The starting design was a nanobody (VHH) set against an acylphosphatase from Tephritidae, which it met with all three CDRs and part of its framework.

Target sequence: MSVELPKPRVKKVELYACEFEISARVPRELFNQFLENEINELGIRGWAQEIDDGCIKGRLEGEISKMDKLKAVLRNSPQFGSKIIGTVFGELRKIQKYTGIKFEIIC

Starting nanobody: EVQLVESGGGLVQPGGSLTLSCAASGFTSPPFIMAWYRQAPGKKRELVAYININGPPYYMKSVKGRFTISRDNAKNSVYLQMNSLRAEDTAVYYCAAAPEGETYFYWGQGTLVTVSS

A model of the two together, with the target as the first chain:
Amino acid sequence: MSVELPKPRVKKVELYACEFEISARVPRELFNQFLENEINELGIRGWAQEIDDGCIKGRLEGEISKMDKLKAVLRNSPQFGSKIIGTVFGELRKIQKYTGIKFEIIC
Amino acid sequence: EVQLVESGGGLVQPGGSLTLSCAASGFTSPPFIMAWYRQAPGKKRELVAYININGPPYYMKSVKGRFTISRDNAKNSVYLQMNSLRAEDTAVYYCAAAPEGETYFYWGQGTLVTVSS
Repeated sequence: MSVELPKPRVKKVELYACEFEISARVPRELFNQFLENEINELGIRGWAQEIDDGCIKGRLEGEISKMDKLKAVLRNSPQFGSKIIGTVFGELRKIQKYTGIKFEIIC
Repeated sequence: EVQLVESGGGLVQPGGSLTLSCAASGFTSPPFIMAWYRQAPGKKRELVAYININGPPYYMKSVKGRFTISRDNAKNSVYLQMNSLRAEDTAVYYCAAAPEGETYFYWGQGTLVTVSS
């Protein structure tokens, strides 16, 4: 008779996705680097691309708490202040798994 | 006509120090953001540090604690003090500047920094 030992419980992580759009009056190369760094540091994944001058749109995948931290970073940026002139986050949808390994802005 | 002119590049040994300077002309007021980028052979250009006219400086992780960016608004100049230099810091360093509200940088021609024994 062999009984499999109980495996340690793994904390269940609920993942969500949303669309997003950000407008900023900051050099695009600099803002894109800033955004990629902040999003990846939070462990959020996804992609974005430029849809207009200084306007990027895409998809975020991650935990709600990390998305809330991202919103706070964008709202209270000491580097850019009011130069981040608009942020829109779409409705959250529950997802089963990530679709990629990182966040990146696609040229 | 806007012009950015870098200076101070050269050959330095590992662990050494170097100060880069960039003089901006043609701006009617001090640029909102001034930055240093670098490009090593065969690699894409990457941000090193930036400083806006009223905010704190910002550094990429690979240089934080070793490099210091500063600006002199009266001279429309930006500086990069590089300490504890390593072989991987070898690159052409580019100065960049943007007026307030612009989504693009003006760029200098670059200055070569070589860190080698």

Residues are numbered sequentially along each chain, not by an antibody scheme. Binder I33, L47, Y50 and F105 gathered around target L30, on a helix. CDR2 lay against the loop carrying target Q79 and F80, while CDR3 followed target R25 to R28. Binder R45, K61 and E100 formed salt bridges with target E29, E41 and K83, respectively.

Nothing here was measured: the structures were predicted, and each effect on binding was judged computationally from the predicted interface. Each candidate was made from, and compared with, the best design at that point, called the parent.

## Candidate 1: G55H

Binder G55, in CDR2, only grazed target P78. With histidine in its place, computed binding went down. H55 rested on target P78 and hydrogen-bonded to its backbone, but binder M60 lost contact with target Q33. The new contacts may not have compensated for losing glycine's backbone freedom. The parent was kept.

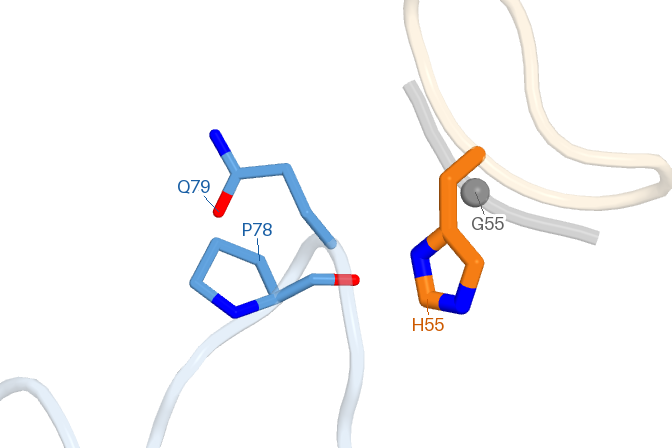
G55H beside target P78 and Q79, with the old side chain in gray, the new one in orange and target residues in blue. These views use one predicted model apiece and draw its polar contacts as dashes; a bond that most other predictions lack is treated as absent in the text.

## Candidate 2: F32E and E102M

In the parent, CDR1 residue F32 lay against target K83, and CDR3 residue E102 brushed target R25, V26 and P27. The double replacement was expected to be a weaker binder and was dropped. E32 formed a salt bridge with target K83, but binder E100 lost its own, while M102 stayed peripheral. Despite added framework hydrogen bonds, the design may mainly have traded one ion pair for another.

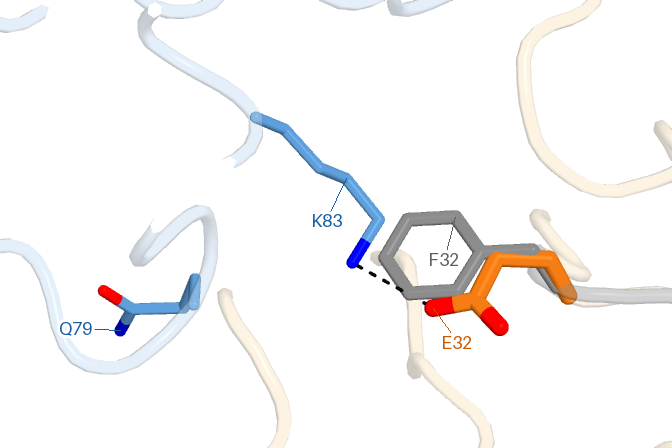
F32E with target Q79 and K83.

## Candidate 3: Y50F

This replacement removed the hydroxyl from CDR2 residue Y50, which sat against target L30, Q79 and F80. The modelled interface improved, and Y50F was carried forward. F50 kept those partners and reached target F34 as well. Binder Y37 and L47 gained hydrogen bonds to the target helix, although CDR3 lost two backbone hydrogen bonds. This largely hydrophobic site probably suited a ring with no polar group to bury.

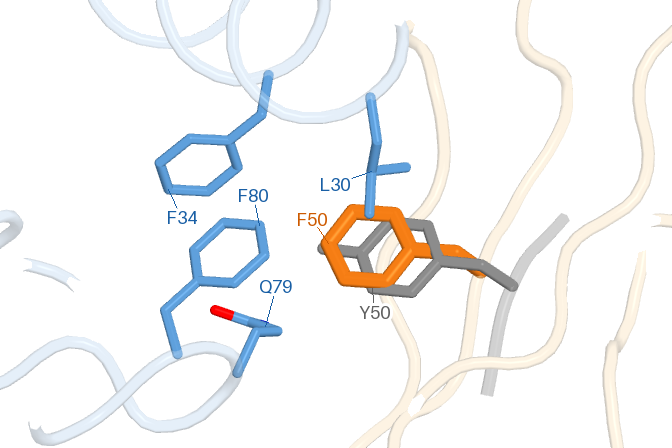
Y50F among target L30, F34, Q79 and F80.

## Candidate 4: G55D

Aspartate replaced binder G55, at the edge of target P78. Computed binding fell, so glycine stayed. D55 found no lasting partner on the target. Since histidine had also been unfavorable, the CDR2 loop may need a backbone shape that glycine adopts most easily.

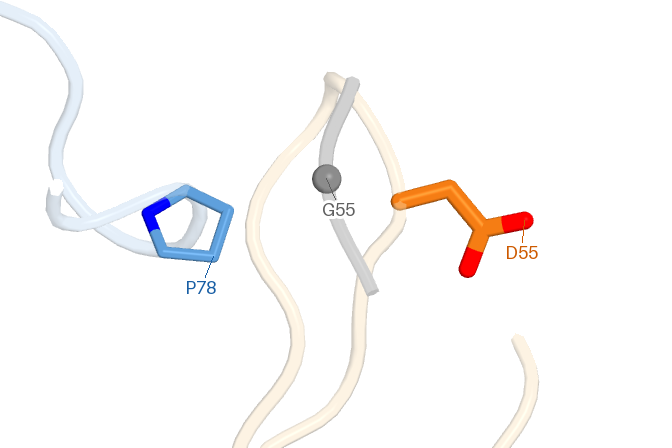
G55D near target P78.

## Candidate 5: I33L

CDR1 residue I33, in contact with target V26, L30 and F80, was exchanged for its isomer leucine. Computed binding was essentially unchanged, and the parent stood. L33 touched target V26 and P27 instead, so one set of nonpolar contacts apparently substituted for another.

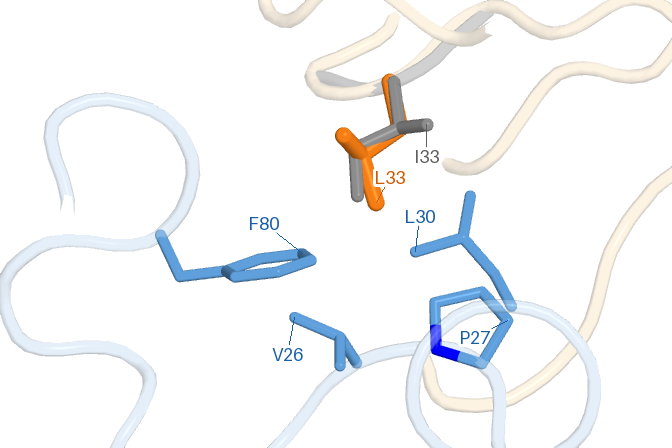
I33L with target V26, P27, L30 and F80.

## Candidate 6: F32H

Binder F32, which leaned on target K83, became histidine. This candidate was expected to bind about as well as the parent and was not adopted. H32 scarcely reached target K83, while the backbone of binder P57 gained a hydrogen bond to target Q79. The phenyl ring's contact with the lysine probably contributed little.

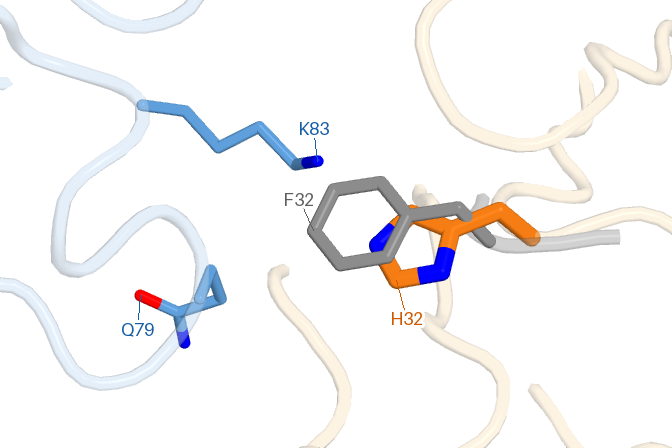
F32H beside target Q79 and K83.

## Candidate 7: P56I

Isoleucine replaced CDR2 residue P56, which rested on target P78. Computed binding went up, and this candidate became the parent. I56 covered both target P78 and Q79, and the backbone of binder P57 hydrogen-bonded to target Q79, though binder I33 parted from target V26. A larger nonpolar side chain, free of proline's backbone constraint, may have fitted CDR2 more closely to the target loop.

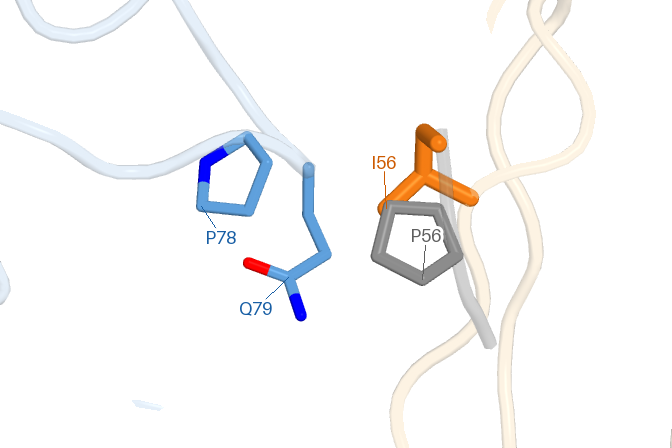
P56I against target P78 and Q79.

## Candidate 8: F50Y and T103L

Binder F50, seated among target L30, F34, Q79 and F80, reverted to tyrosine, and CDR3 residue T103, which touched target R25 and V26, became leucine. The modelled interface deteriorated, and the pair was rejected. L103 contacted target R25, R28, D53 and G54 and made a main-chain hydrogen bond with R28, but Y50 lost target F34. The restored hydroxyl was a plausible cause, given candidate 3.

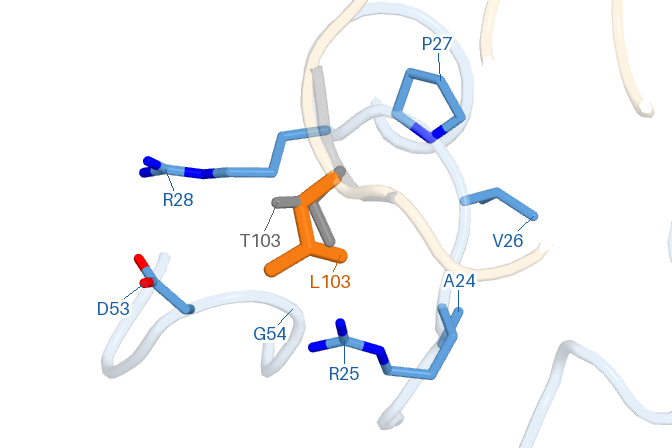
T103L with target A24 to R28, D53 and G54.

## Candidate 9: Y104N

CDR3 residue Y104, only marginally in contact with target P27, was changed to asparagine. Computed binding held level, and the parent was retained. N104 was just as loosely associated with target P27, suggesting that the aromatic ring had done little at the interface.

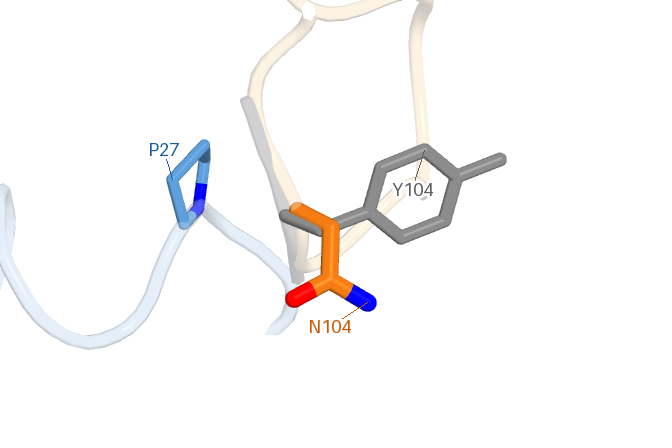
Y104N near target P27.

## Candidate 10: A35D and Y59F

Before replacement, A35 in CDR1 lightly touched target L30, and Y59 in CDR2 lightly touched target N37. The candidate was expected to be a far weaker binder and was discarded. It could not be placed reliably on the target, so contacts offered no explanation. A charge introduced beside the hydrophobic cluster around target L30 seemed the likelier problem, but neither replacement was tested alone.

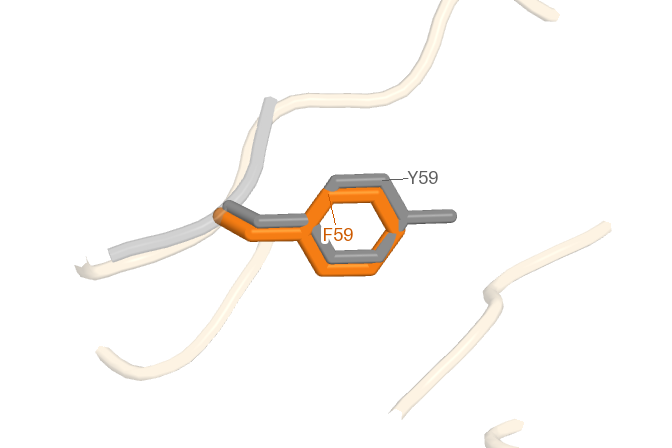
Y59F, with the variant laid onto the parent's pose and no target residue close enough to draw.

## Candidate 11: F50Y

Tyrosine was now the sole replacement for binder F50, the neighbor of target L30, F34, Q79 and F80. Computed binding dropped sharply, and F50 stayed. Y50 lost target F34 while keeping the other partners. This isolated the hydroxyl as a liability, probably because it was poorly accommodated among nonpolar side chains.

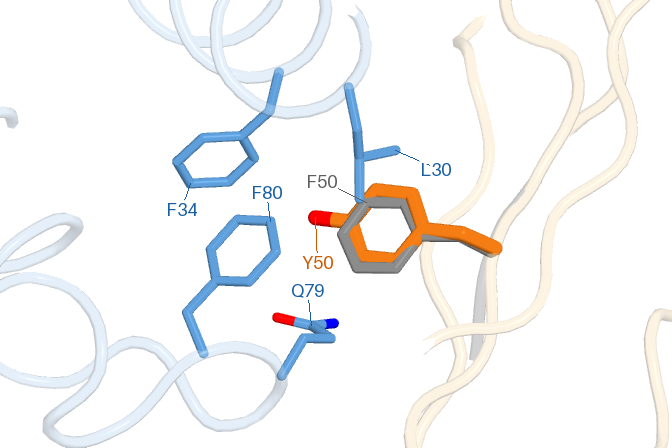
F50Y among target L30, F34, Q79 and F80.

## Candidate 12: E102Q and T103L

Two CDR3 residues were replaced: E102, which skimmed target R25 to P27, and T103, which lay on target R25 and V26. The result was expected to be a stronger binder, and both replacements passed into the parent. Q102 remained peripheral, whereas L103 contacted target R25 and D53 and formed a main-chain hydrogen bond with target R28. Leucine may have steadied the loop against the aliphatic part of target R25, although removing the charge at binder position 102 could also have helped.

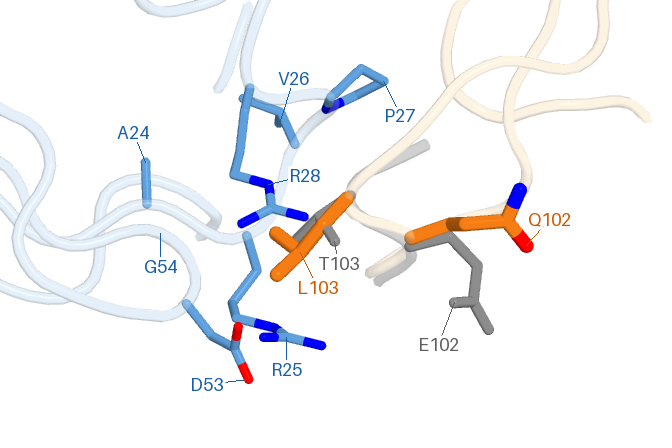
T103L and E102Q with target A24 to R28, D53 and G54.

## Candidate 13: N52H and L103V

In the parent, CDR2 residue N52 hydrogen-bonded to the backbone of target P78 and Q79, and binder L103 lay against target R25 and D53. With both replaced, the modelled interface deteriorated severely, and neither change was kept. H52 touched target Q79 and F80 without those hydrogen bonds, V103 retained only the main-chain bond to target R28, and binder F50 lost target F34. Losses in either loop could have been responsible.

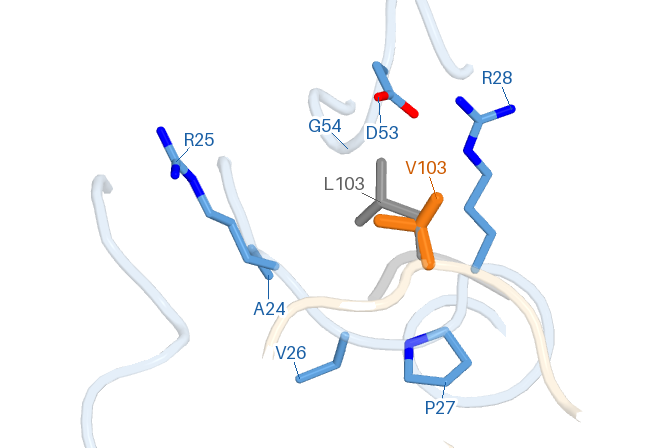
L103V with target A24 to R28, D53 and G54.

## Candidate 14: Y104I

Isoleucine took the place of binder Y104, on the fringe of target P27. The modelled interface was about as good as before, so tyrosine remained. I104 made only glancing contact with target P27 and R28, again suggesting a position outside the core of the interface.

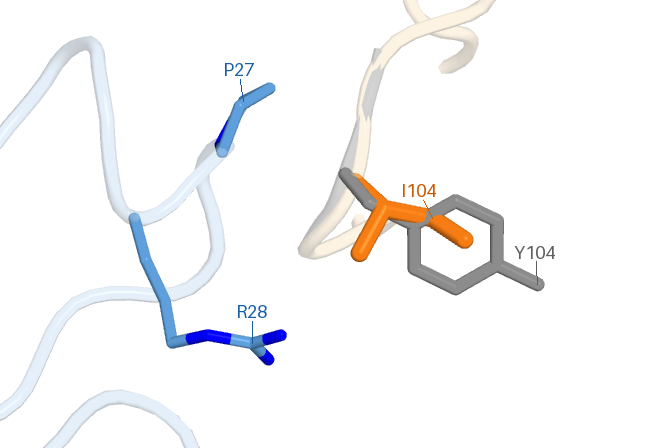
Y104I near target P27 and R28.

## Candidate 15: N52Y

Binder N52, with its hydrogen bonds to the backbone of target P78 and Q79, was changed to tyrosine. Computed binding went down steeply, and the parent was kept. Like histidine, Y52 lay against target Q79 and F80 without these bonds, and binder F50 again separated from target F34. A ring here probably both removed a polar anchor and disturbed the neighboring packing.

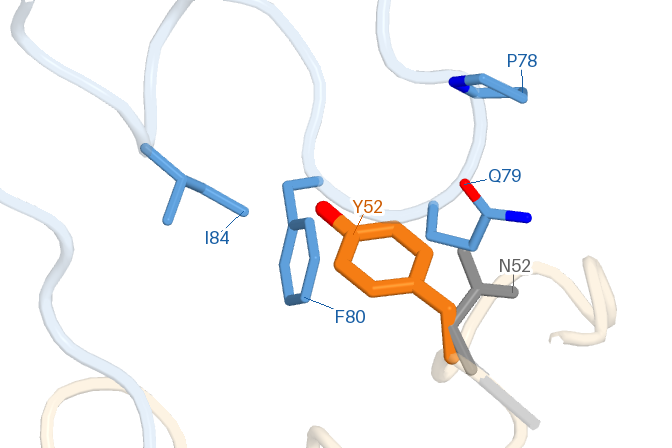
N52Y with target P78, Q79, F80 and I84.

## Candidate 16: I56P and L103T

Two binder residues returned to their starting identities: I56, which covered target P78 and Q79, and L103, which met target R25 and D53. This candidate was expected to be a weaker binder and was set aside. P56 touched only target P78, binder P57 lost its hydrogen bond to target Q79, and T103 kept just the main-chain bond to target R28. Reduced packing was the likely cause, though the share of each replacement was unresolved.

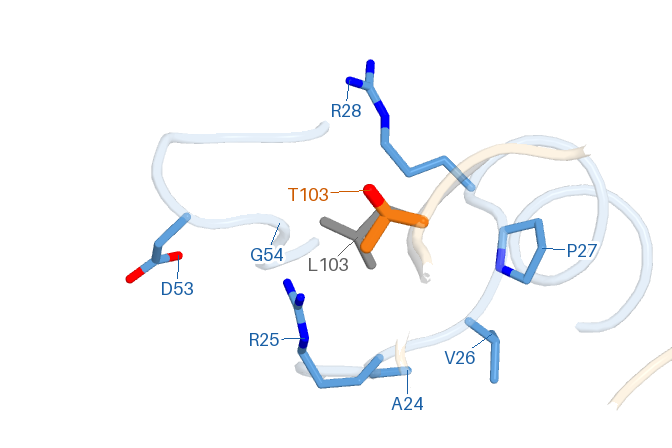
L103T with target A24 to R28, D53 and G54.

## Candidate 17: F50Y

Binder F50, still against target L30, F34, Q79 and F80, became tyrosine in a parent that now carried Q102 and L103. Computed binding declined, and phenylalanine was retained. Y50 once more failed to reach target F34, suggesting that the hydroxyl remained a poor fit despite the altered CDR3.

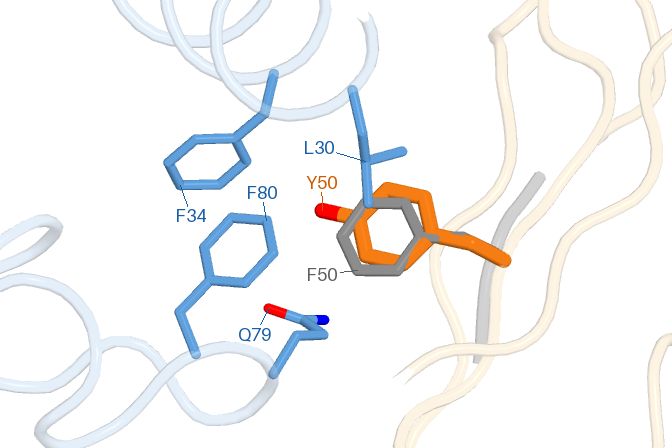
F50Y beside target L30, F34, Q79 and F80.

## Candidate 18: Y58F and Y104D

Two binder tyrosines were replaced. Y58, in CDR2, lay against target F34, E38 and Q79 and hydrogen-bonded to target N37 and E38, while Y104 grazed target P27. The modelled interface deteriorated, leaving the parent in place. F58 preserved the packing but lost the hydrogen bonds, and D104 formed a salt bridge with target R28. Because position 104 had tolerated other residues, the missing hydroxyl was the likelier cause, although a cost from aspartate was not excluded.

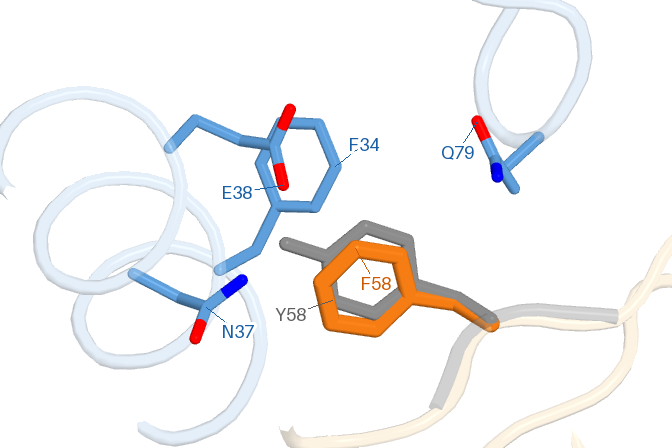
Y58F with target F34, N37, E38 and Q79.

## The final design

The best design overall was candidate 12, carrying Y50F, P56I, E102Q and T103L. It was expected to be a far stronger binder than the starting nanobody, and its interface was predicted with confidence.

Final sequence: EVQLVESGGGLVQPGGSLTLSCAASGFTSPPFIMAWYRQAPGKKRELVAFININGIPYYMKSVKGRFTISRDNAKNSVYLQMNSLRAEDTAVYYCAAAPEGQLYFYWGQGTLVTVSS

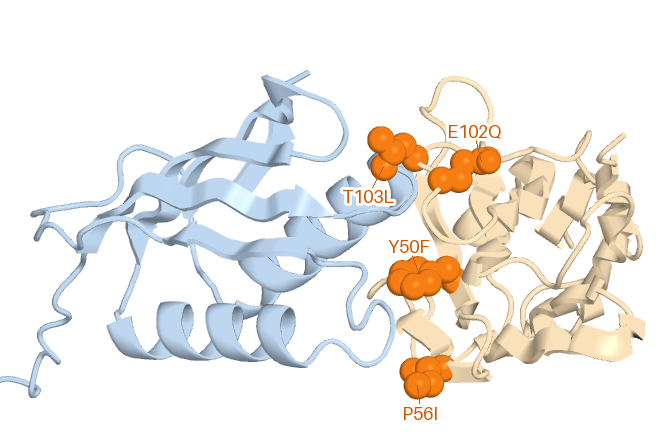
The whole final complex, with the target in pale blue, the binder in pale orange and the side chains that differ from the start as orange spheres.

## What the predictions favored

The clearest preferences lay in CDR2. The predictions favored phenylalanine at binder position 50, against the hydrophobic patch of target L30, F34 and F80, and a small hydrogen-bonding asparagine at 52, against the backbone of target P78 and Q79. They also favored glycine at 55, isoleucine at 56 and, less certainly, tyrosine at 58, whose hydroxyl reached target N37 and E38. In CDR3, they preferred glutamine at 102 together with leucine at 103, the latter facing target R25 and D53. The final design retained salt bridges from binder R45, K61 and E100, though none of these residues was varied.

The predictions argued against a hydroxyl at binder position 50, a bulky ring at 52, histidine or aspartate at 55 and, tentatively, a charge at 35, beside target L30. Binder positions 32, 33 and 104 tolerated the single replacements tried, without gain. Candidates that added a salt bridge from position 32 or 104 were predicted to bind more weakly, whereas the computed gains accompanied closer packing by nonpolar side chains, with the CDR2 hydrogen bonds left intact.